# Fitting a nanobody to a mixed charged and hydrophobic site on L-rhamnose mutarotase

This site on L-rhamnose mutarotase from Bacillales posed a problem of mixed chemistry. Methionine, leucine and aromatic side chains lay among arginines, histidines and carboxylates, so a nanobody covering the greasy parts also had to deal with polar groups that are costly to strip of water. Structures and binding effects alike were computed rather than measured.

Target sequence: MNATRQTMIRTAKLQPDKVDLYQKLHDGIPDINLKHMREAGIVSLRIFREGLTLFMIVETDSALEVSDRVVARELEERWHRLTGDCFAEFWTDANEIFNFSGT

Starting nanobody: QVQLVESGGGLVQPGGSLRLSCAASGRTFDGYRMNWVRQPPGKGLEWVSGIFPAGNQTTYADSVEGRFTIIRDNDKKMVYLQMTSLKTEDTAVYYCARTSQFTRALYYEGQGTQVTVSS

In silico complex, binder last:
Amino acid sequence: MNATRQTMIRTAKLQPDKVDLYQKLHDGIPDINLKHMREAGIVSLRIFREGLTLFMIVETDSALEVSDRVVARELEERWHRLTGDCFAEFWTDANEIFNFSGT
Amino acid sequence: QVQLVESGGGLVQPGGSLRLSCAASGRTFDGYRMNWVRQPPGKGLEWVSGIFPAGNQTTYADSVEGRFTIIRDNDKKMVYLQMTSLKTEDTAVYYCARTSQFTRALYYEGQGTQVTVSS
Repeated sequence: MNATRQTMIRTAKLQPDKVDLYQKLHDGIPDINLKHMREAGIVSLRIFREGLTLFMIVETDSALEVSDRVVARELEERWHRLTGDCFAEFWTDANEIFNFSGT
Repeated sequence: QVQLVESGGGLVQPGGSLRLSCAASGRTFDGYRMNWVRQPPGKGLEWVSGIFPAGNQTTYADSVEGRFTIIRDNDKKMVYLQMTSLKTEDTAVYYCARTSQFTRALYYEGQGTQVTVSS
């Protein structure tokens, strides 16, 4: 392994009547969930929506993962459930099918 | 009460086949990636295979690719590991585990199931 950074693209689909709730959940994301992401080595996580389709761009750096981190499991499971109840299709990774680098 | 229960292990000769099962109860299944990990005698845990929440993408450790197939049934909340062409080095306790995307934590909740490959 020659690099500690990875970028992943993920997609999911929302149920039609859950679009506003999903946004509201993320508008009020608890600080503990942000702490969990930071300690897991997540450098950047961005979620985009077009219609009902969500696109997540996640950049991680395994060198930044806190080795003795503690995850508040009940709070993680609550967040997973609240956001997961909004989905018609859960997150899946997108395959890279073309890559151009101009350098 | 959230539990993952593994079953289907046993004693088998090299070249044989087994199918492991993992039954989930409660809300620990939906939306998680599911994994099989194993612990060979006297060694640490090693990851074997993973399957995405929708069941449409699977990943395998190099040592098992082509021989093992991971499957999930979201309606029944089950994960399976179909093992073929078993080798003595596949001897281990096999555990079912779930992974959270946002914490990247791997959760183990069951007792595992013993697979012994021996002539």

Numbering runs sequentially along each chain, not by an antibody scheme. Each mutant was made from the baseline, the best design up to that point, and compared with it. All edits were in the binder.

## 1. p.Tyr32His/p.Ala105Glu

With p.Tyr32His/p.Ala105Glu, predicted binding got worse, and the baseline stood. Binder Tyr32 had hydrogen-bonded to target Glu76 and leaned on His80, while binder Ala105 only grazed target Arg69 and Val71. The mutant could not be placed reliably. A shorter histidine may have fallen short of the tyrosine's contacts, but either edit could have been responsible.

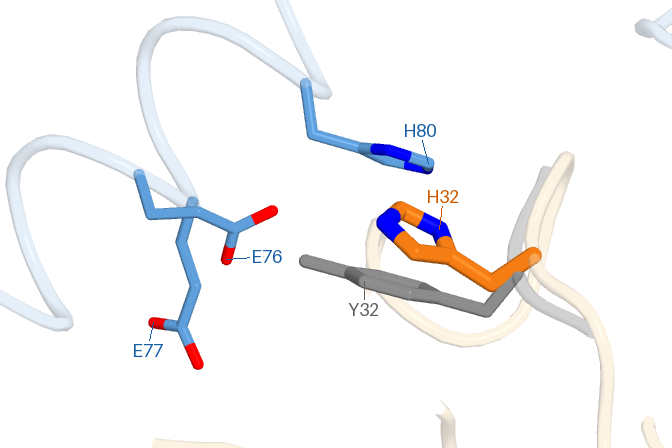
The p.Tyr32His edit laid onto the earlier pose, with the old side chain gray, the new one orange, and target Glu76, Glu77 and His80 blue. Here and below, any dashes link polar atoms that lie close in one sampled model; only those that persist from model to model count as bonds in the text.

## 2. p.Asp30Arg/p.Phe52Asn/p.Phe102Tyr/p.Tyr107Asp

These edits made the binder inferior to the baseline in modelled binding and were dropped. Binder Asp30 had touched target His80 and Phe90, and binder Phe52 had rested on target Thr92 and Asp93. Binder Phe102 had sat among target Met37, Leu45 and Met56, with binder Tyr107 against target Arg73 and Glu76. With so much changed and no trustworthy pose, the loss could not be assigned.

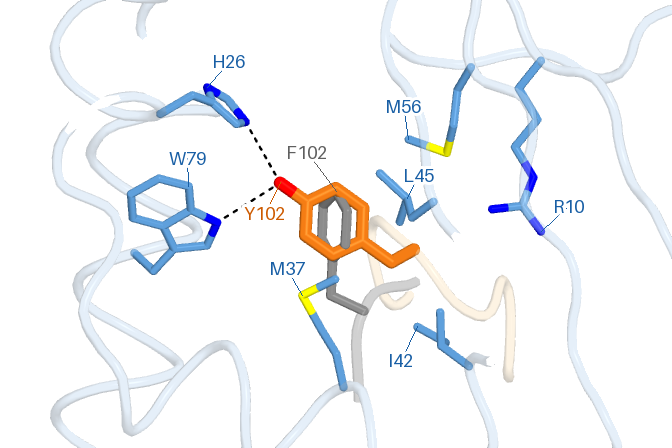
The p.Phe102Tyr edit with target Met37, Leu45, Met56 and Trp79.

## 3. p.Tyr32Asn

Predicted affinity for p.Tyr32Asn was lower than the baseline's, so tyrosine stayed. Although the new geometry was uncertain, this single edit showed that binder position 32 mattered. Asparagine can hydrogen-bond, but it probably lacked the reach and flat surface with which tyrosine had met target Glu76 and His80.

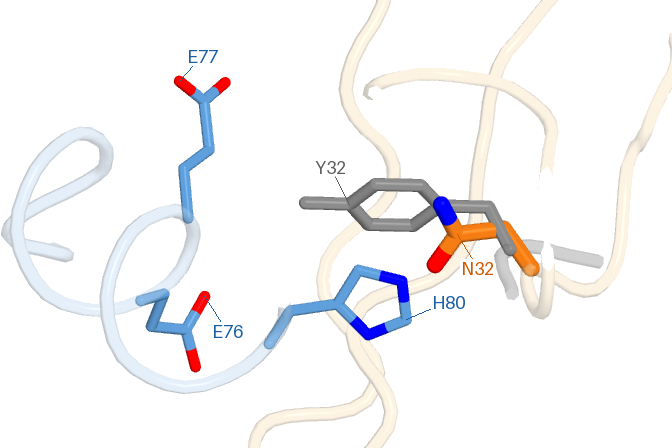
The p.Tyr32Asn edit with target Glu76, Glu77 and His80.

## 4. p.Arg104Ile

The computed affinity of p.Arg104Ile sank below the baseline, and arginine was retained. Binder Arg104 had formed a salt bridge with target Glu65, lain against Ala40 and hydrogen-bonded to that alanine's backbone. No dependable pose emerged, but isoleucine's side chain can supply neither polar interaction, which plausibly explained the loss.

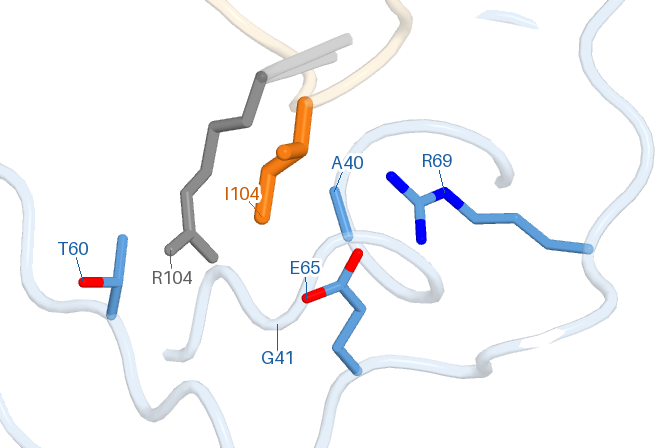
The p.Arg104Ile edit with target Ala40, Thr60, Glu65 and Arg69.

## 5. p.Gln57Lys/p.Tyr107Asp

Per the model, this pair probably lowered affinity, and it was set aside. Binder Gln57 had hydrogen-bonded to target Thr92 and the Asp93 backbone. Binder Tyr107 had lain on target Arg73 and hydrogen-bonded to Glu76. Aspartate would remove that ring and bring negative charge toward a glutamate, a reasonable suspect, though the edits were not separated and the mutant's placement was unresolved.

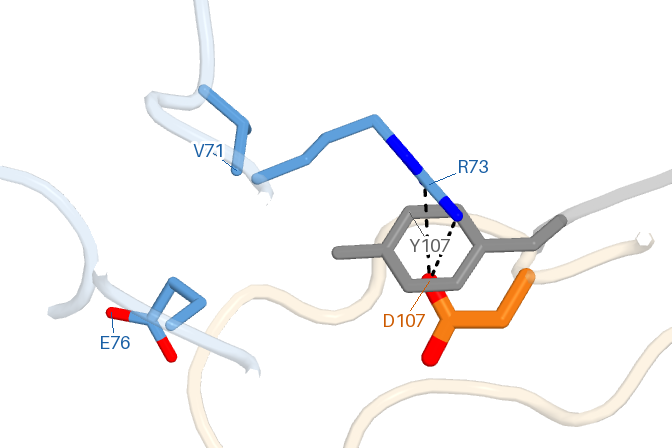
The p.Tyr107Asp edit with target Val71, Arg73 and Glu76.

## 6. p.Arg33Glu

When it came to p.Arg33Glu, predicted binding got better, and this mutant became the baseline. Binder Arg33 had made no steady contact, whereas Glu33 formed a salt bridge with target Arg10. The reversal probably turned an unfavorable positive neighbor into a partner. Binder Gln101 also gained a hydrogen bond to target Arg10, and binder Arg104 a backbone hydrogen bond to target Arg69.

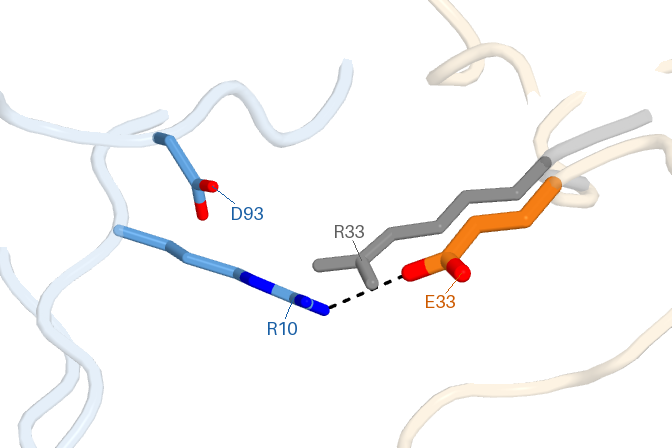
The p.Arg33Glu edit with target Arg10 and Asp93.

## 7. p.Asp30Arg/p.Gly31Tyr/p.Glu33Asp/p.Phe102Tyr

This set left the binder on par with the baseline in predicted binding and was not adopted. Binder Asp33 kept the bridge to target Arg10. Where glycine had hardly made contact, binder Tyr31 spread over target His80, Arg81, Gly84 and Phe90 and hydrogen-bonded to Asp85. Binder Arg30 traded a backbone hydrogen bond to target His80 for contact with Phe90, and binder Tyr102 left target Met56 for Trp79 and His80. The added contacts brought no net benefit, perhaps because the losses offset them.

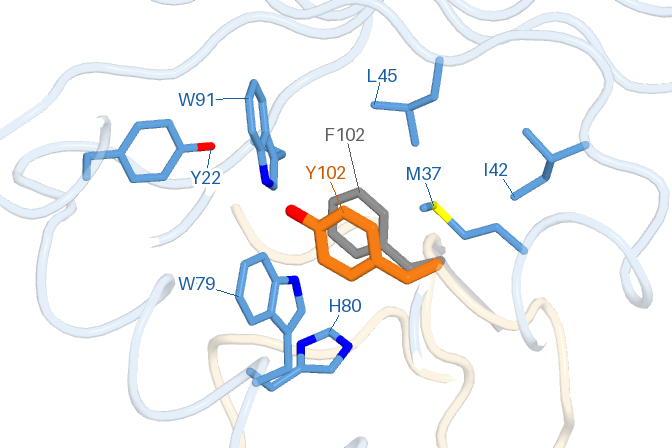
The p.Phe102Tyr edit with target Met37, Leu45, Trp79 and His80.

## 8. p.Asp30Thr/p.Gly31Thr/p.Phe102Ile/p.Tyr107Phe

This mutant's expected affinity fell far below the baseline, and it was discarded. Binder position 102 lost the ring that had met target Met37, Leu45 and Met56, and binder position 107 lost the hydroxyl available to target Glu76. A short, branched isoleucine might have filled the hydrophobic patch poorly, but without a credible pose the other edits could not be excluded.

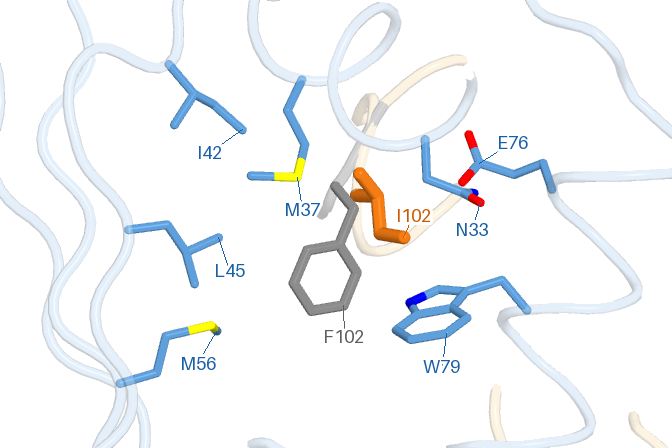
The p.Phe102Ile edit with target Met37, Leu45, Met56 and Trp79.

## 9. p.Tyr32Thr/p.Thr103Tyr/p.Ala105Asn/p.Tyr107Glu

By the model's account, these edits lowered affinity sharply, leaving the baseline in place. Binder Tyr32 and Tyr107 had both hydrogen-bonded to target Glu76. Binder Thr103 had nestled against target His36, Val71 and Glu76, while binder Ala105 made only glancing contact. Lost rings, crowding at 103 and a new acid near target Glu76 were all possible causes, but the complex was too uncertain to distinguish them.

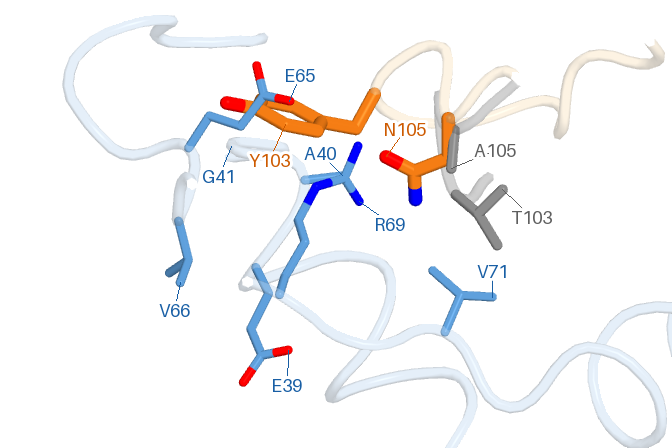
The p.Thr103Tyr/p.Ala105Asn edits laid onto the earlier pose, with target Ala40, Glu65, Arg69 and Val71.

## 10. p.Gln57Ser

With p.Gln57Ser, modelled binding improved, giving a new baseline. Binder Gln57 had rested on target Asp93 and hydrogen-bonded to its backbone, whereas Ser57 bonded to the side chain. A small hydroxyl suits a carboxylate and has little flexibility to lose, which may have helped. Binder Asp30 also regained contact with target Phe90.

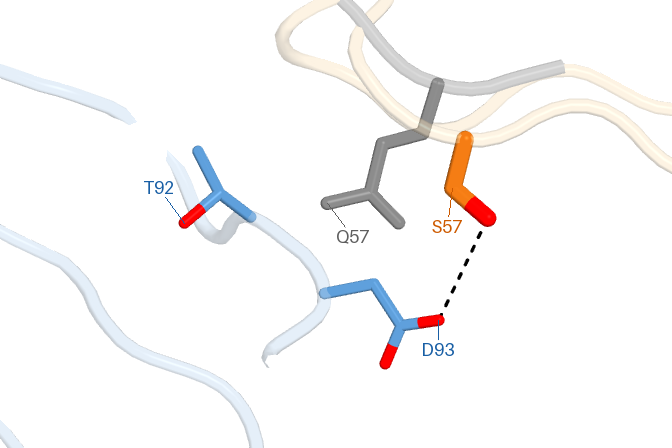
The p.Gln57Ser edit with target Thr92 and Asp93.

## 11. p.Tyr32Arg

In predicted binding, p.Tyr32Arg made the binder far inferior to the baseline and was rejected. Binder Tyr32 had lain against target Glu76 and His80, hydrogen-bonding to the former, and the mutant found no convincing pose. Arginine looks attractive beside glutamates, but this position apparently depended more on the ring's shape than on complementary charge.

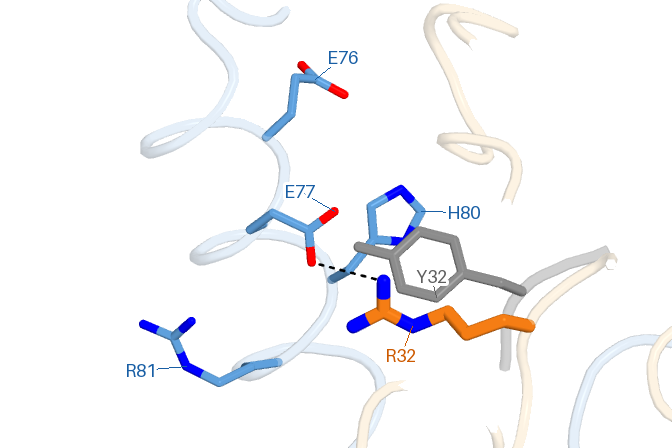
The p.Tyr32Arg edit with target Glu76, Glu77, His80 and Arg81.

## 12. p.Phe102Met/p.Tyr107Met

For this pair, computed affinity was lower than the baseline's, and both aromatics stayed. Binder Met102 touched target Asn33 and Trp79 instead of Met37, Leu45 and Met56. Binder Met107 still lay on target Arg73 and Glu76 but lost the hydrogen bond, and binder Gln101 let go of target Trp91 and its hydrogen bond to Arg10. Flexible hydrophobic chains seemed a poor substitute for rigid rings at one or both positions.

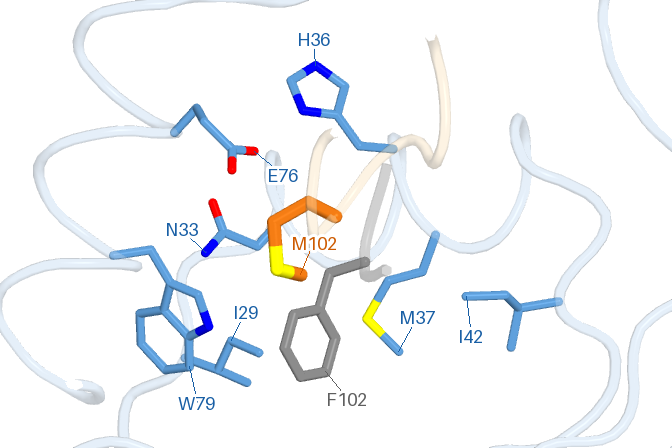
The p.Phe102Met edit with target Asn33, Met37 and Trp79.

## 13. p.Phe52Tyr

The predicted affinity of p.Phe52Tyr dropped below the baseline, so it was not kept. Binder Phe52 had contacted target Arg10, Thr92 and Asp93, and Tyr52 retained only Asp93. Binder Arg104 also lost touch with target Ile42. The added hydroxyl may have made the side chain too long to sit as before.

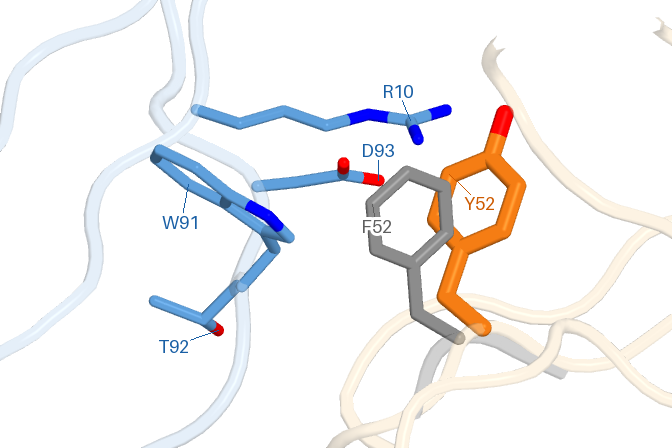
The p.Phe52Tyr edit with target Arg10, Trp91, Thr92 and Asp93.

## 14. p.Asp30Arg/p.Gly31Thr/p.Phe52Asn/p.Ser57Lys

Per the model, this combination probably boosted affinity, and it became the baseline. Binder Thr31 hydrogen-bonded to target His80 and pressed against it and Phe90, which glycine had only brushed. Binder Asn52 gave up the ring's wider contacts for a hydrogen bond to target Asp93, while binder Lys57 lay against that aspartate without serine's hydrogen bond. Binder Arg30 kept target Phe90 but lost the backbone bond to His80.

Elsewhere, binder Arg27 gained a salt bridge to target Asp85, binder Thr28 engaged target Glu77, and binder Tyr32 lost its hydrogen bond to target Glu76. No single edit could take the credit. Arg30, Asn52 and Lys57 had all appeared in losing mutants, so a group's result did not settle the worth of its members.

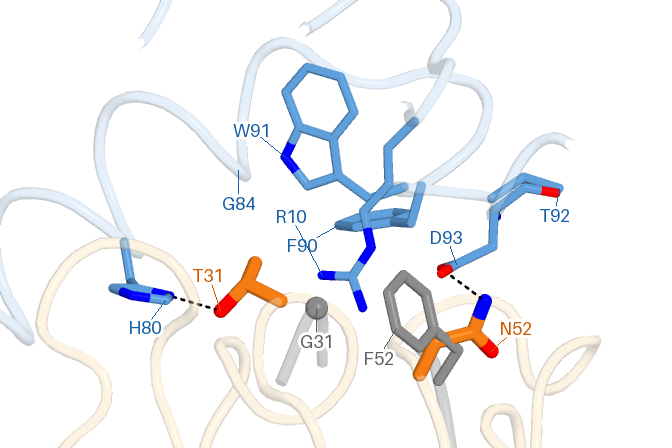
The p.Phe52Asn/p.Gly31Thr edits with target His80, Phe90, Thr92 and Asp93.

## 15. p.Gln101Trp/p.Ala105Lys

With these edits, expected binding got better, and both were carried forward. Binder Trp101 gave up glutamine's contacts with target Arg10, kept Met56 and Trp91, and added Leu45. Neighboring binder Phe102 left target Leu45 and picked up Asn33, Glu76 and Trp79. Binder Lys105 lay along target Arg69 and Val71, which alanine had scarcely reached, and hydrogen-bonded to the Arg69 backbone. Fuller hydrophobic burial, the lysine's reach, or both could have accounted for the gain.

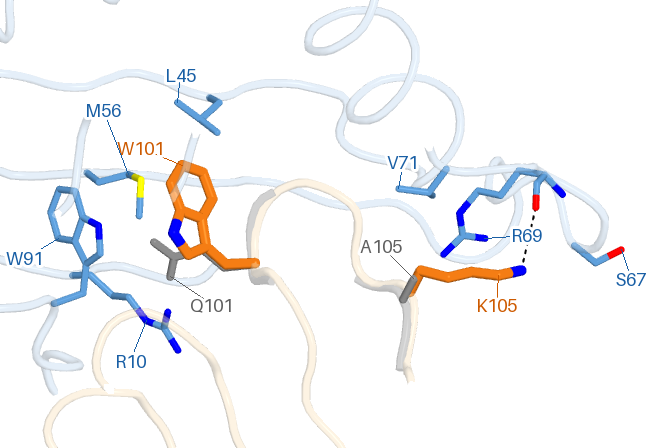
The p.Gln101Trp/p.Ala105Lys edits with target Leu45, Met56, Arg69, Val71 and Trp91.

## 16. p.Tyr32Arg/p.Glu33Asp/p.Pro53Leu/p.Ser100Arg

This set made the binder far inferior in modelled binding, and the baseline held. Binder Tyr32 had by then been hydrogen-bonding to target Glu77 and resting on His80, with binder Ser100 tucked against target Glu76 and His80. Binder Glu33 had bridged to target Arg10, which binder Pro53 only skimmed. No reliable pose resulted. Arg32 had already been damaging alone, and another bulky arginine at 100 may have added crowding, whereas Asp33 had preserved the bridge in mutant 7.

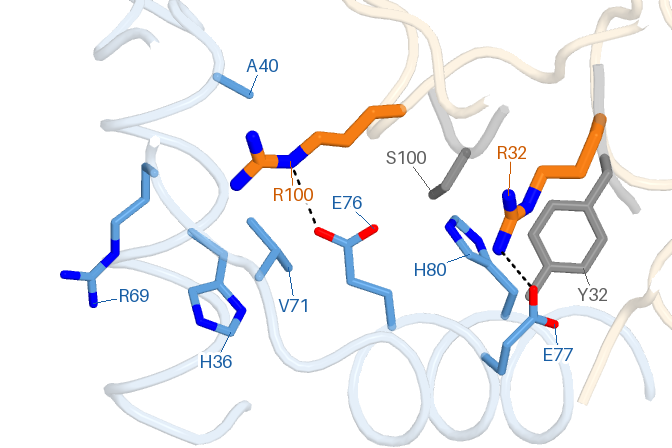
The p.Ser100Arg/p.Tyr32Arg edits with target Val71, Glu76, Glu77 and His80.

## 17. p.Arg30Ile/p.Tyr32Asn/p.Asn52His/p.Tyr107Asp

Predicted affinity for this mutant was far lower than the baseline's, and none of its edits was kept. Binder Arg30 had contacted target Phe90, and binder Asn52 had hydrogen-bonded to target Asp93. Binder Tyr32 had lain on target His80, and binder Tyr107 on target Val71 and Arg73. The mutant's position was indeterminate. Asn32, unfavorable alone, probably contributed, while Asp107 had appeared only in losing combinations.

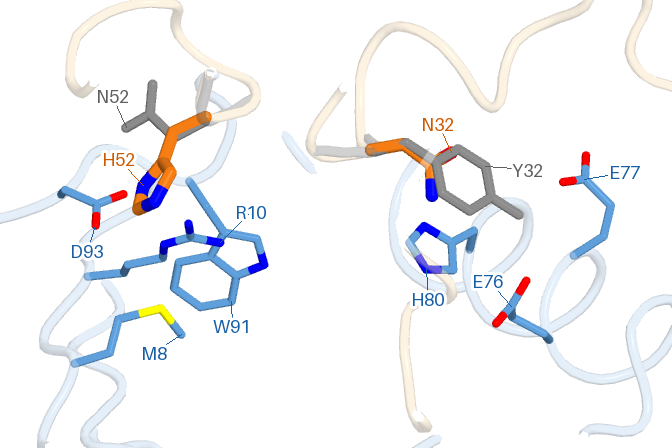
The p.Asn52His/p.Tyr32Asn edits laid onto the earlier pose, with target Arg10, Glu77, His80 and Asp93.

## The best design and what the site favored

Mutant 15 was the best overall, with far better predicted binding than the start. It carried p.Asp30Arg/p.Gly31Thr/p.Arg33Glu/p.Phe52Asn/p.Gln57Lys/p.Gln101Trp/p.Ala105Lys.

Final sequence: QVQLVESGGGLVQPGGSLRLSCAASGRTFRTYEMNWVRQPPGKGLEWVSGINPAGNKTTYADSVEGRFTIIRDNDKKMVYLQMTSLKTEDTAVYYCARTSWFTRKLYYEGQGTQVTVSS

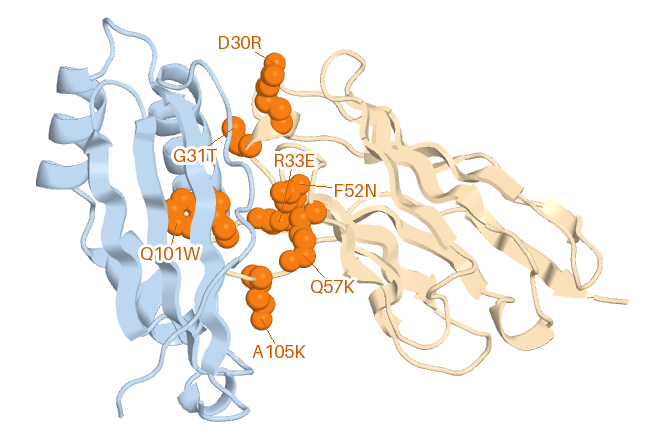
The whole final complex, with the target pale blue, the binder pale orange and side chains that differ from the start as orange spheres.

The predictions favored an aromatic center, with binder Trp101 against target Leu45, Met56 and Trp91, and binder Phe102 against target Met37 and Trp79. They also favored keeping binder Tyr32 on target His80 and binder Tyr107 on target Val71 and Arg73, although positions 101, 102 and 107 were never edited alone.

Around that center, they favored specific polar partners: an acid at binder 33 for target Arg10, arginine at binder 104 for target Glu65 and Ala40, and a compact hydrogen-bond donor at binder 52 or 57 for target Asp93. Binder Thr31 beside target His80 and binder Lys105 at the target Arg69 backbone were supported only within combinations.

They disfavored replacing binder Tyr32, even with a positive residue, and putting isoleucine at 104 or tyrosine at 52. Less directly, they argued against an acid at 107, a nonaromatic side chain at 102, and bulk in place of the small hydroxyl side chains of Ser100 and Thr103.